Nanobody mutations against a GFA family protein

The target was a GFA family protein from Alphaproteobacteria, possibly a single domain of it. The site was a patch of loops and strands, with a short stretch of helix, where basic side chains lay among small and polar ones. Nothing here was measured: all structures and effects on binding are computed predictions.

Target sequence: MRTGRCLCGSVRFAAEPRKPHIAACHCGMCRRWASGPFMAVHCRNVRFESDRHVRRFRSSDWAERGFCDRCGSTLFYHMLGSDEYGMAAGLFDDLKGLQFALQLYIDHKPDFYAFAQQTRTLTEADIVARNPGSK

Starting nanobody, numbered sequentially rather than by an antibody scheme: QVQLVESGGGLVQAGGSLRLSCAASRSAKRADLMGWYRQAPGKQRELVADIFDNGITEYADSVKGRFTIARDNAKNTAYLQMNSLKPEDTAVYYCNADWYNPKIPELWGQGTQVTVSS

Structure prediction before any mutation:
Amino acid sequence: MRTGRCLCGSVRFAAEPRKPHIAACHCGMCRRWASGPFMAVHCRNVRFESDRHVRRFRSSDWAERGFCDRCGSTLFYHMLGSDEYGMAAGLFDDLKGLQFALQLYIDHKPDFYAFAQQTRTLTEADIVARNPGSK
Amino acid sequence: QVQLVESGGGLVQAGGSLRLSCAASRSAKRADLMGWYRQAPGKQRELVADIFDNGITEYADSVKGRFTIARDNAKNTAYLQMNSLKPEDTAVYYCNADWYNPKIPELWGQGTQVTVSS
């Protein structure tokens, strides 16, 4: 279990990373939402100390995105009907042992940035092939 | 039906080497990620090394330079070469395979014991 919080501290959580990996999503929706790639840790068993300031926006038929309604911090992407969350990597109190391993929608990445690390990359086509019922 | 089967564990003196293998018990779709985790008594399971199907590898700091992970994509098989073994490497080593696909759950092996005597 790893712990984290939003910028203002009104949202505090504990979550269980599925893998000690950070992924960056370059899709248009994530970039519009996070003002850059959405960097997240795929987690299960997410627990909030209080959900009073957790605001949820249903961004598709399959998912919602969470943010703090006090400070605006990007919190998570959540697959509806599941225990699967992408918790924003910057929220974690301790990043030790988390490795940047994966980039999603690499074909949607704009040219003005690039990461120096070599990572596994997936295009939109690769992702659709793995999950044809989602976007 | 599909299981991961580890082999190659055992007892070895410090400074020695072992090579672990992990293979699917039946034909399976190529995993996106294969890796090795270890768990010592009283500790949590920790990542040792993993390797993506495109050959990109990751290692825990504690094993860098001593351990090498490799895979054979056609056989869905992963190998962990463990050199310069230390007593603190003593653990049960678990193979993991992941398809990053909600319809294909990740698999764990049963584990193989590695014991490094001083």

In the starting model, the nanobody's CDR1 reached target K19 and R130, while CDR2 lay across target H21, Q99, A101 and Q118 to R120. CDR3 met target R18, K19, H21, R130 and N131, and framework L47 rested on target P20. Each trial mutated the best nanobody so far, called the reference, and was compared with it.

Trial 1. D32Q/D53Q/D98S/K103A neutralized charges in all three CDRs. D32 had formed a salt bridge with target R130, D53 with R120, and D98 with R18 and K19, while K103 only grazed target P132. Predicted affinity fell sharply, and the variant had no reliable docking position. Stripping acids from a basic site was the likely cause, though no single mutation could be blamed.

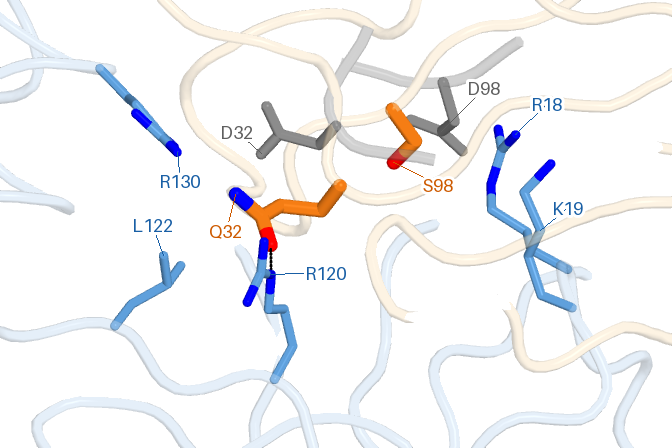
D98S and D32Q near target R18, K19, R120 and R130, with old side chains in gray, new ones in orange and target residues in blue. The close-ups each come from a single predicted structure, whose polar contacts are dashed; the description keeps to bonds found in a majority of the models.

Trial 2. E58Y replaced a CDR2 glutamate that hydrogen-bonded to target H21 and lay against Q99 and A101. The variant was predicted to bind better and became the reference. The tyrosine packed against target P20, H21 and Q99, and binder F52 also gained contact with H21. Binder Y59 lost its backbone hydrogen bond to target Q99, and binder D98 its salt bridge to K19, so the broad surface of the ring apparently outweighed some polar losses.

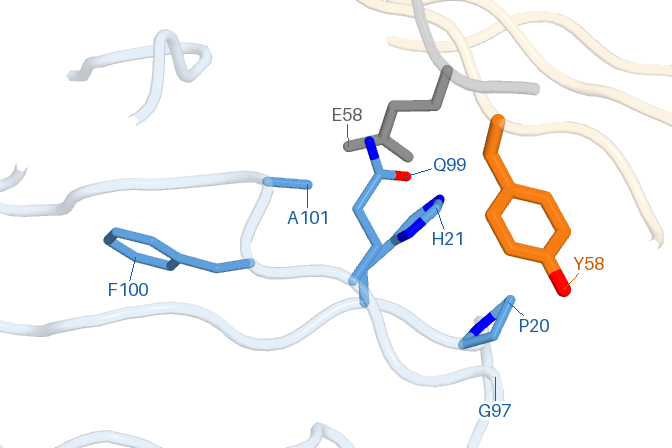
E58Y beside target P20, H21, Q99 and A101.

Trial 3. L33F/F52R enlarged the CDR1 leucine resting on target K19 and put a charge in place of the CDR2 ring covering target H21, A101 and R120. The predicted effect was strongly negative, and no credible complex emerged. An arginine at 52 would have given up aromatic packing and faced the like charge of target R120, although crowding at 33 may also have mattered.

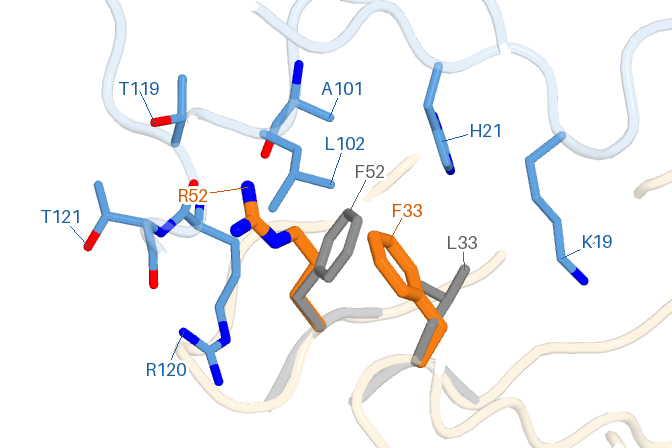
F52R and L33F, laid onto the reference's pose, near target K19, H21, A101 and R120.

Trial 4. T57S/D98E made two conservative swaps. T57 had a backbone hydrogen bond to target Q99, and D98 paired with target R18 while leaning on K19. Predicted affinity was essentially unchanged, and the reference stayed. S57 made no lasting contact, E98 formed its salt bridge with target K19 instead, and binder L100's predecessor at that CDR3 position, a tyrosine, packed on target L102. The longer acid seemed simply to trade one basic partner for its neighbour.

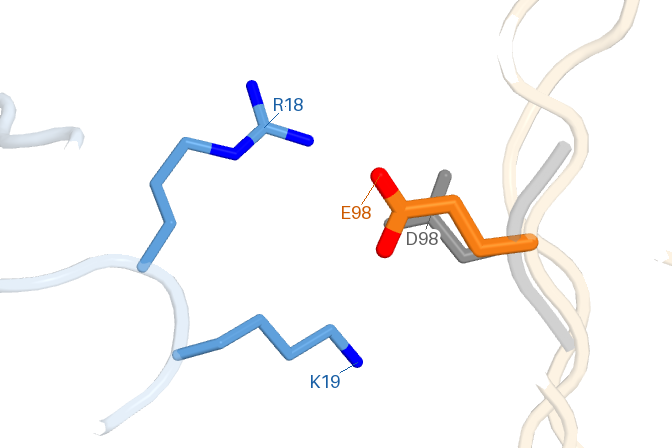
D98E beside target R18 and K19.

Trial 5. L33F/F52Y/Y58F/Y100E altered the residue on target K19 (L33), the ring over H21, A101 and R120 (F52), and the ring against P20, H21 and Q99 (Y58). Binder Y100 had been only loosely in touch with the target. The variant was far less likely to bind, by the model, and could not be placed with confidence. L33F was shared with trial 3, which made bulk beside target K19 a suspect, but both variants also changed F52.

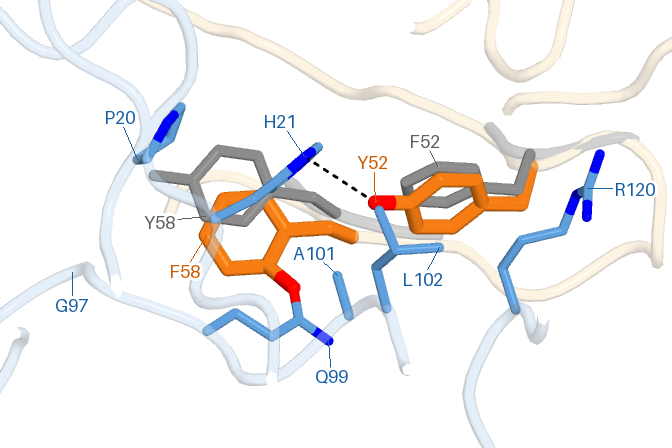
F52Y and Y58F among target P20, H21, Q99, A101 and R120.

Trial 6. In N54E/Y58M/D98N/N101D, Y58 gave up its ring and D98 the charge that engaged target R18. N54 had hydrogen-bonded to the backbone of target T119 and touched R120, and N101 had rested on target R130. This combination underperformed in silico. E54 gained a salt bridge to target R120 and M58 packed on Q99 and A101, but N98 and D101 hardly reached the target. The new ion pair probably did not repay the contacts lost.

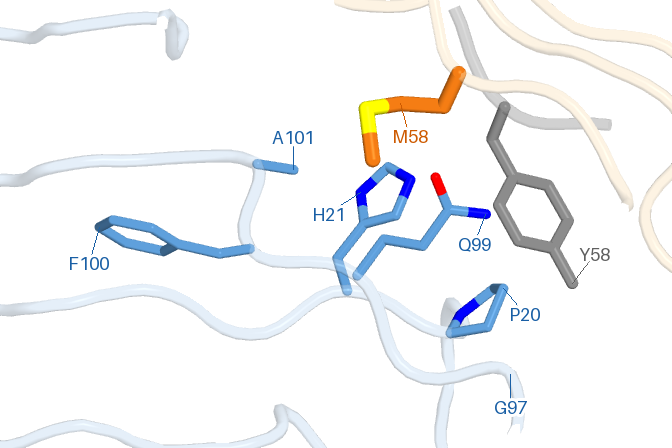
Y58M near target P20, H21, Q99 and A101.

Trial 7. T57A/Y58N/Y100L/N101T changed two adjacent pairs. In CDR2, T57 bonded through its backbone to target Q99, and Y58 covered P20, H21 and Q99. In CDR3, Y100 was peripheral and N101 lay on target R130. Predicted affinity rose, and all four mutations were carried forward. A57, N58 and L100 made little or no contact, but T101 hydrogen-bonded to the backbone of target R130. Binder Y59 and D98 recovered the bonds lost in trial 2, and binder L33 reached target H21. The gain may have come from better seating of the whole interface.

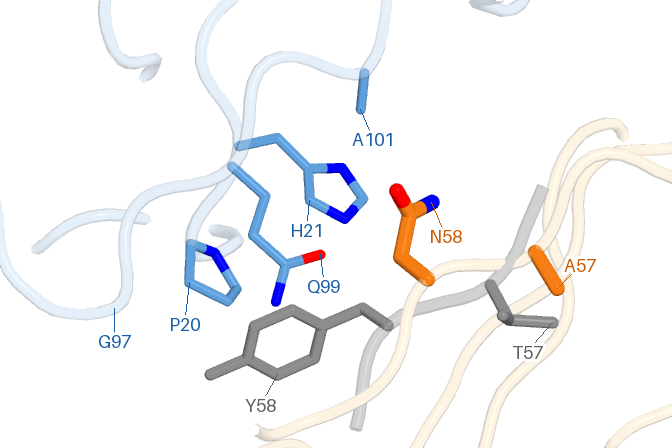
Y58N and T57A near target P20, H21, Q99 and A101.

Trial 8. L33D/L100M/K103R/E106Y affected L33, which lay on target K19 and H21, and E106, which formed salt bridges with R18 and K19. L100 brushed target R130, and K103 touched P132. The variant was predicted to bind worse. D33 paired with target K19, M100 packed on L102, R103 bonded to the backbone of A129, and Y106 to that of R18. These additions perhaps failed to replace the leucine's packing, the charge at 106 and the hydrogen bond from binder N96 to target K19, which also disappeared.

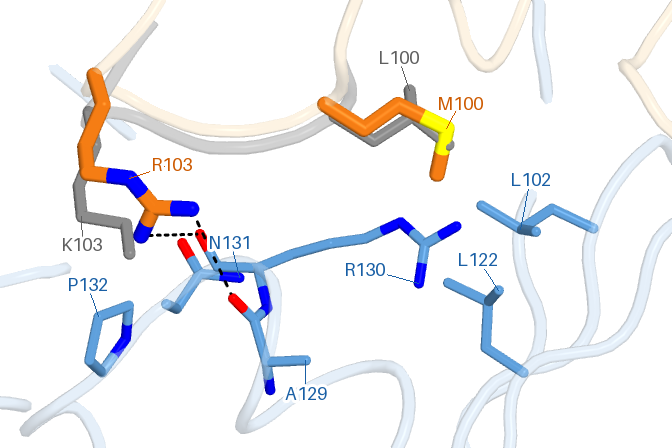
K103R and L100M near target L102, A129, R130 and P132.

Trial 9. F52M/I56L/N96P/D98F changed F52, over target H21, A101 and R120, and I56, against Q118 and T119. It also replaced N96 and D98, both polar partners of target K19. The predicted effect was strongly negative, with no dependable binding mode. Proline could have distorted the base of CDR3, and methionine lacks the flat face of phenylalanine, but the causes could not be separated.

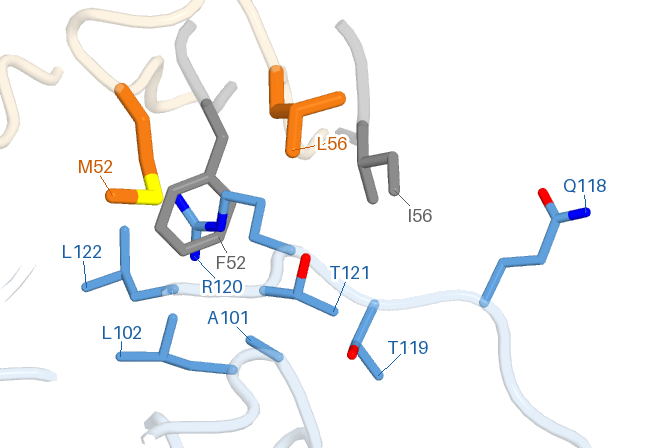
F52M and I56L beside target A101, Q118, T119 and R120.

Trial 10. D50L/N96W put hydrophobic side chains where D50 had hydrogen-bonded to target H21 and N96 to target K19. The variant underperformed badly in silico. L50 touched target P20, while W96 found no stable partner. Binder L33 came away from target K19 and H21, and binder D98 lost R18. Despite new contacts elsewhere, this suggested that one or both small polar residues held this part of the interface in register.

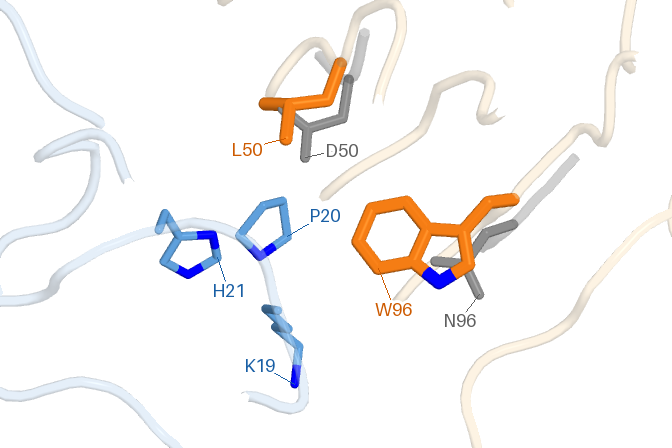
D50L and N96W near target K19, P20 and H21.

Trial 11. D98Y alone replaced the acid that bridged target R18 and K19. The predicted effect was neutral, and the reference was kept. Y98 packed along target K19, framework Y37 gained a hydrogen bond to that lysine, and binder L100 met target L102. The charge at 98 was thus dispensable here, presumably because these contacts compensated.

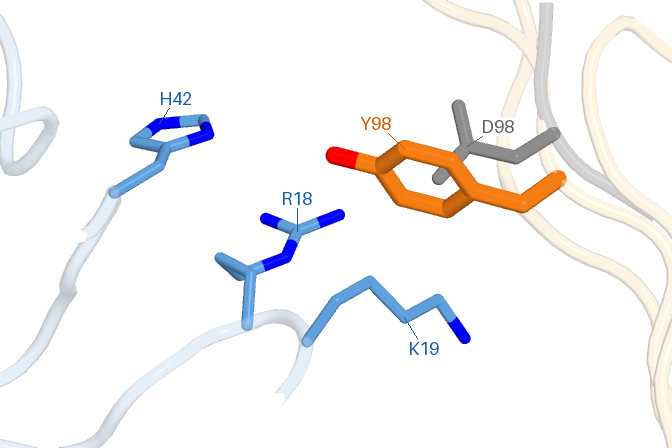
D98Y beside target R18, K19 and H42.

Trial 12. D32E/I56Y/N96Q/P102Y enlarged four residues. D32 had paired with target R130, I56 had lain on Q118 and T119, N96 had bonded to K19, and P102 had skimmed N131. The variant was predicted to bind much worse. E32 kept the salt bridge, and Y56 extended to target A101 and R120 and bonded to the Q118 backbone. Q96 and Y102 made only marginal contact. The lost bond at 96 may have contributed, but the contacts did not explain so large a drop.

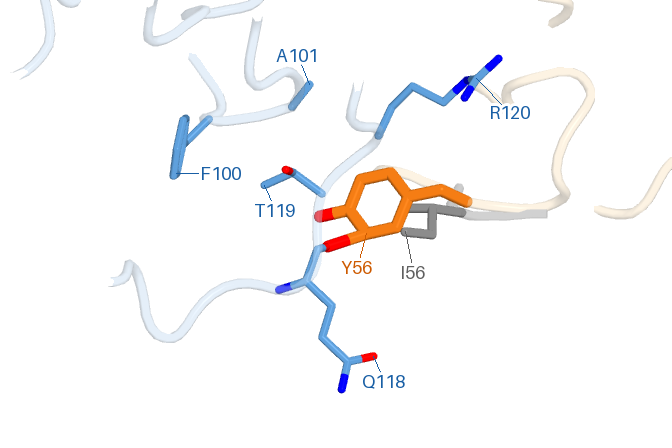
I56Y beside target A101, Q118, T119 and R120.

Trial 13. K103R exchanged one long basic residue for another where CDR3 touched target P132. Predicted affinity stayed about level, so the reference stood. The arginine made the same contact, which suggested that the other mutations in trial 8 had caused its decline.

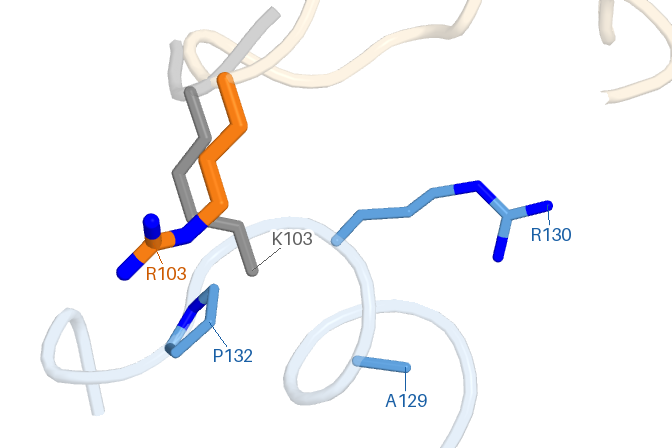
K103R near target A129, R130 and P132.

Trial 14. D98I again removed the acid facing target R18 and K19. By the model, the variant was far less likely to bind, and no trustworthy pose was found. Since tyrosine had been tolerated, charge loss alone was an unlikely explanation. The β-branched isoleucine may have fitted the loop poorly, and it offered neither a polar group nor a ring to the lysine.

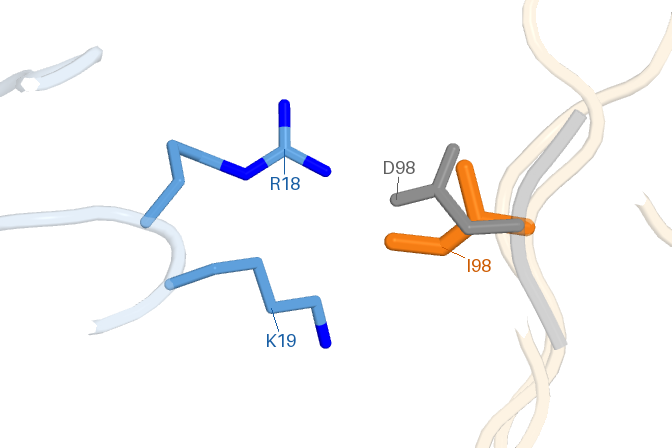
D98I beside target R18 and K19.

Trial 15. N58F/E106D replaced an asparagine that hovered near target H21, Q99 and A101, and shortened the acid paired with target R18 and K19. The variant outperformed the reference in silico and took its place. F58 packed on target Q99, F100 and A101, and D106 kept the salt bridge to K19. Binder P102 gained target M79, while binder K103 left P132. The added aromatic packing was a plausible source of the gain, echoing trial 2, but it was not tested apart from E106D.

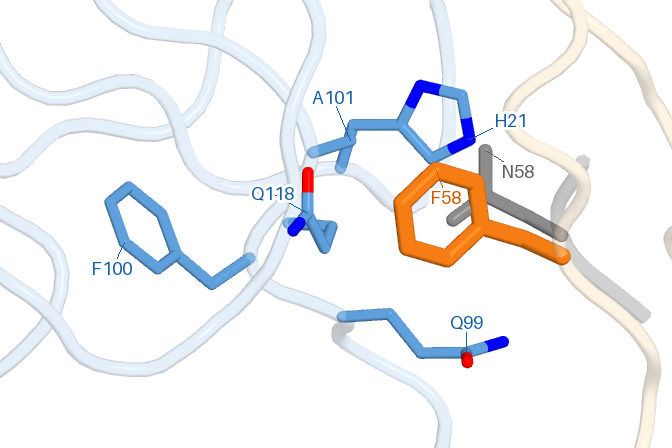
N58F beside target H21, Q99, F100 and A101.

Trial 16. D32Q/Y59T/K103L/P105V changed D32, the salt-bridge partner of target R130, and Y59, whose backbone bonded to target Q99. K103 and P105 had only glancing contact, with target M79 and R18 respectively. Predicted affinity fell steeply. Q32 still hydrogen-bonded to target R130 and L103 touched P132, but T59 and V105 made no persistent contact, and binder F58 slipped off target F100 and A101. A loosened CDR2 and the lost ion pair could both have contributed.

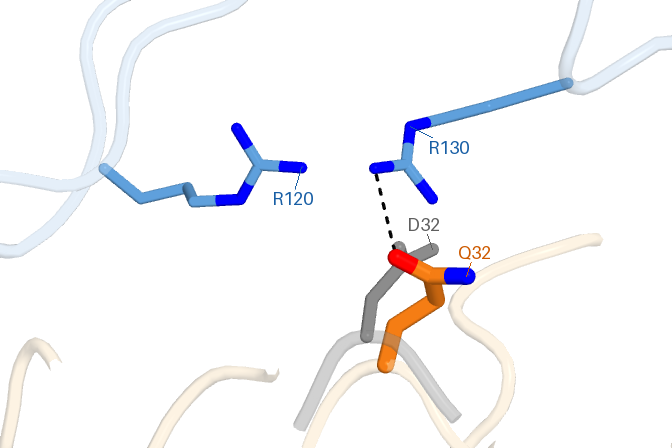
D32Q near target R120 and R130.

The best design was that of trial 15, which differed from the start by T57A/E58F/Y100L/N101T/E106D. It had a confidently modelled interface and was predicted to bind far better than the starting nanobody.

Final sequence: QVQLVESGGGLVQAGGSLRLSCAASRSAKRADLMGWYRQAPGKQRELVADIFDNGIAFYADSVKGRFTIARDNAKNTAYLQMNSLKPEDTAVYYCNADWLTPKIPDLWGQGTQVTVSS

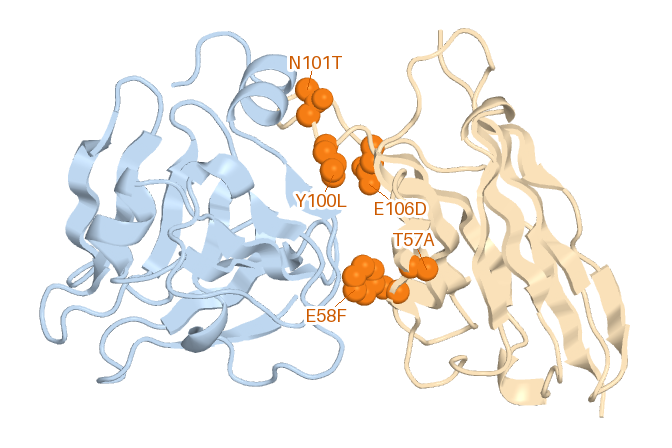
The whole final complex, with the target in pale blue, the nanobody in pale orange and side chains that differ from the start as orange spheres.

For this target, the predictions favored a packed CDR2 surrounded by acids facing the basic residues. In the best design, binder F52 covered target H21, A101 and R120, I56 lay on Q118 and T119, and F58 on Q99 to A101, with the Y59 backbone bonded to Q99. An aromatic ring at 58 featured in two improvements, though asparagine served in another. Aspartates at binder positions 32, 53, 98 and 106 met target R130, R120, R18/K19 and K19, respectively. Small polar side chains at 50 and 96 bonded to target H21 and K19, with binder L33 packed against both.

The models tolerated glutamate or tyrosine at binder position 98 and arginine at 103, without gain. They disfavored isoleucine at 98, the hydrophobic pair at 50 and 96, and a variant stripped of several acids. Every variant that altered L33, F52, N96 or D32 also fared worse, always alongside other mutations, so the predictions favored leaving those residues in place without showing that each was essential.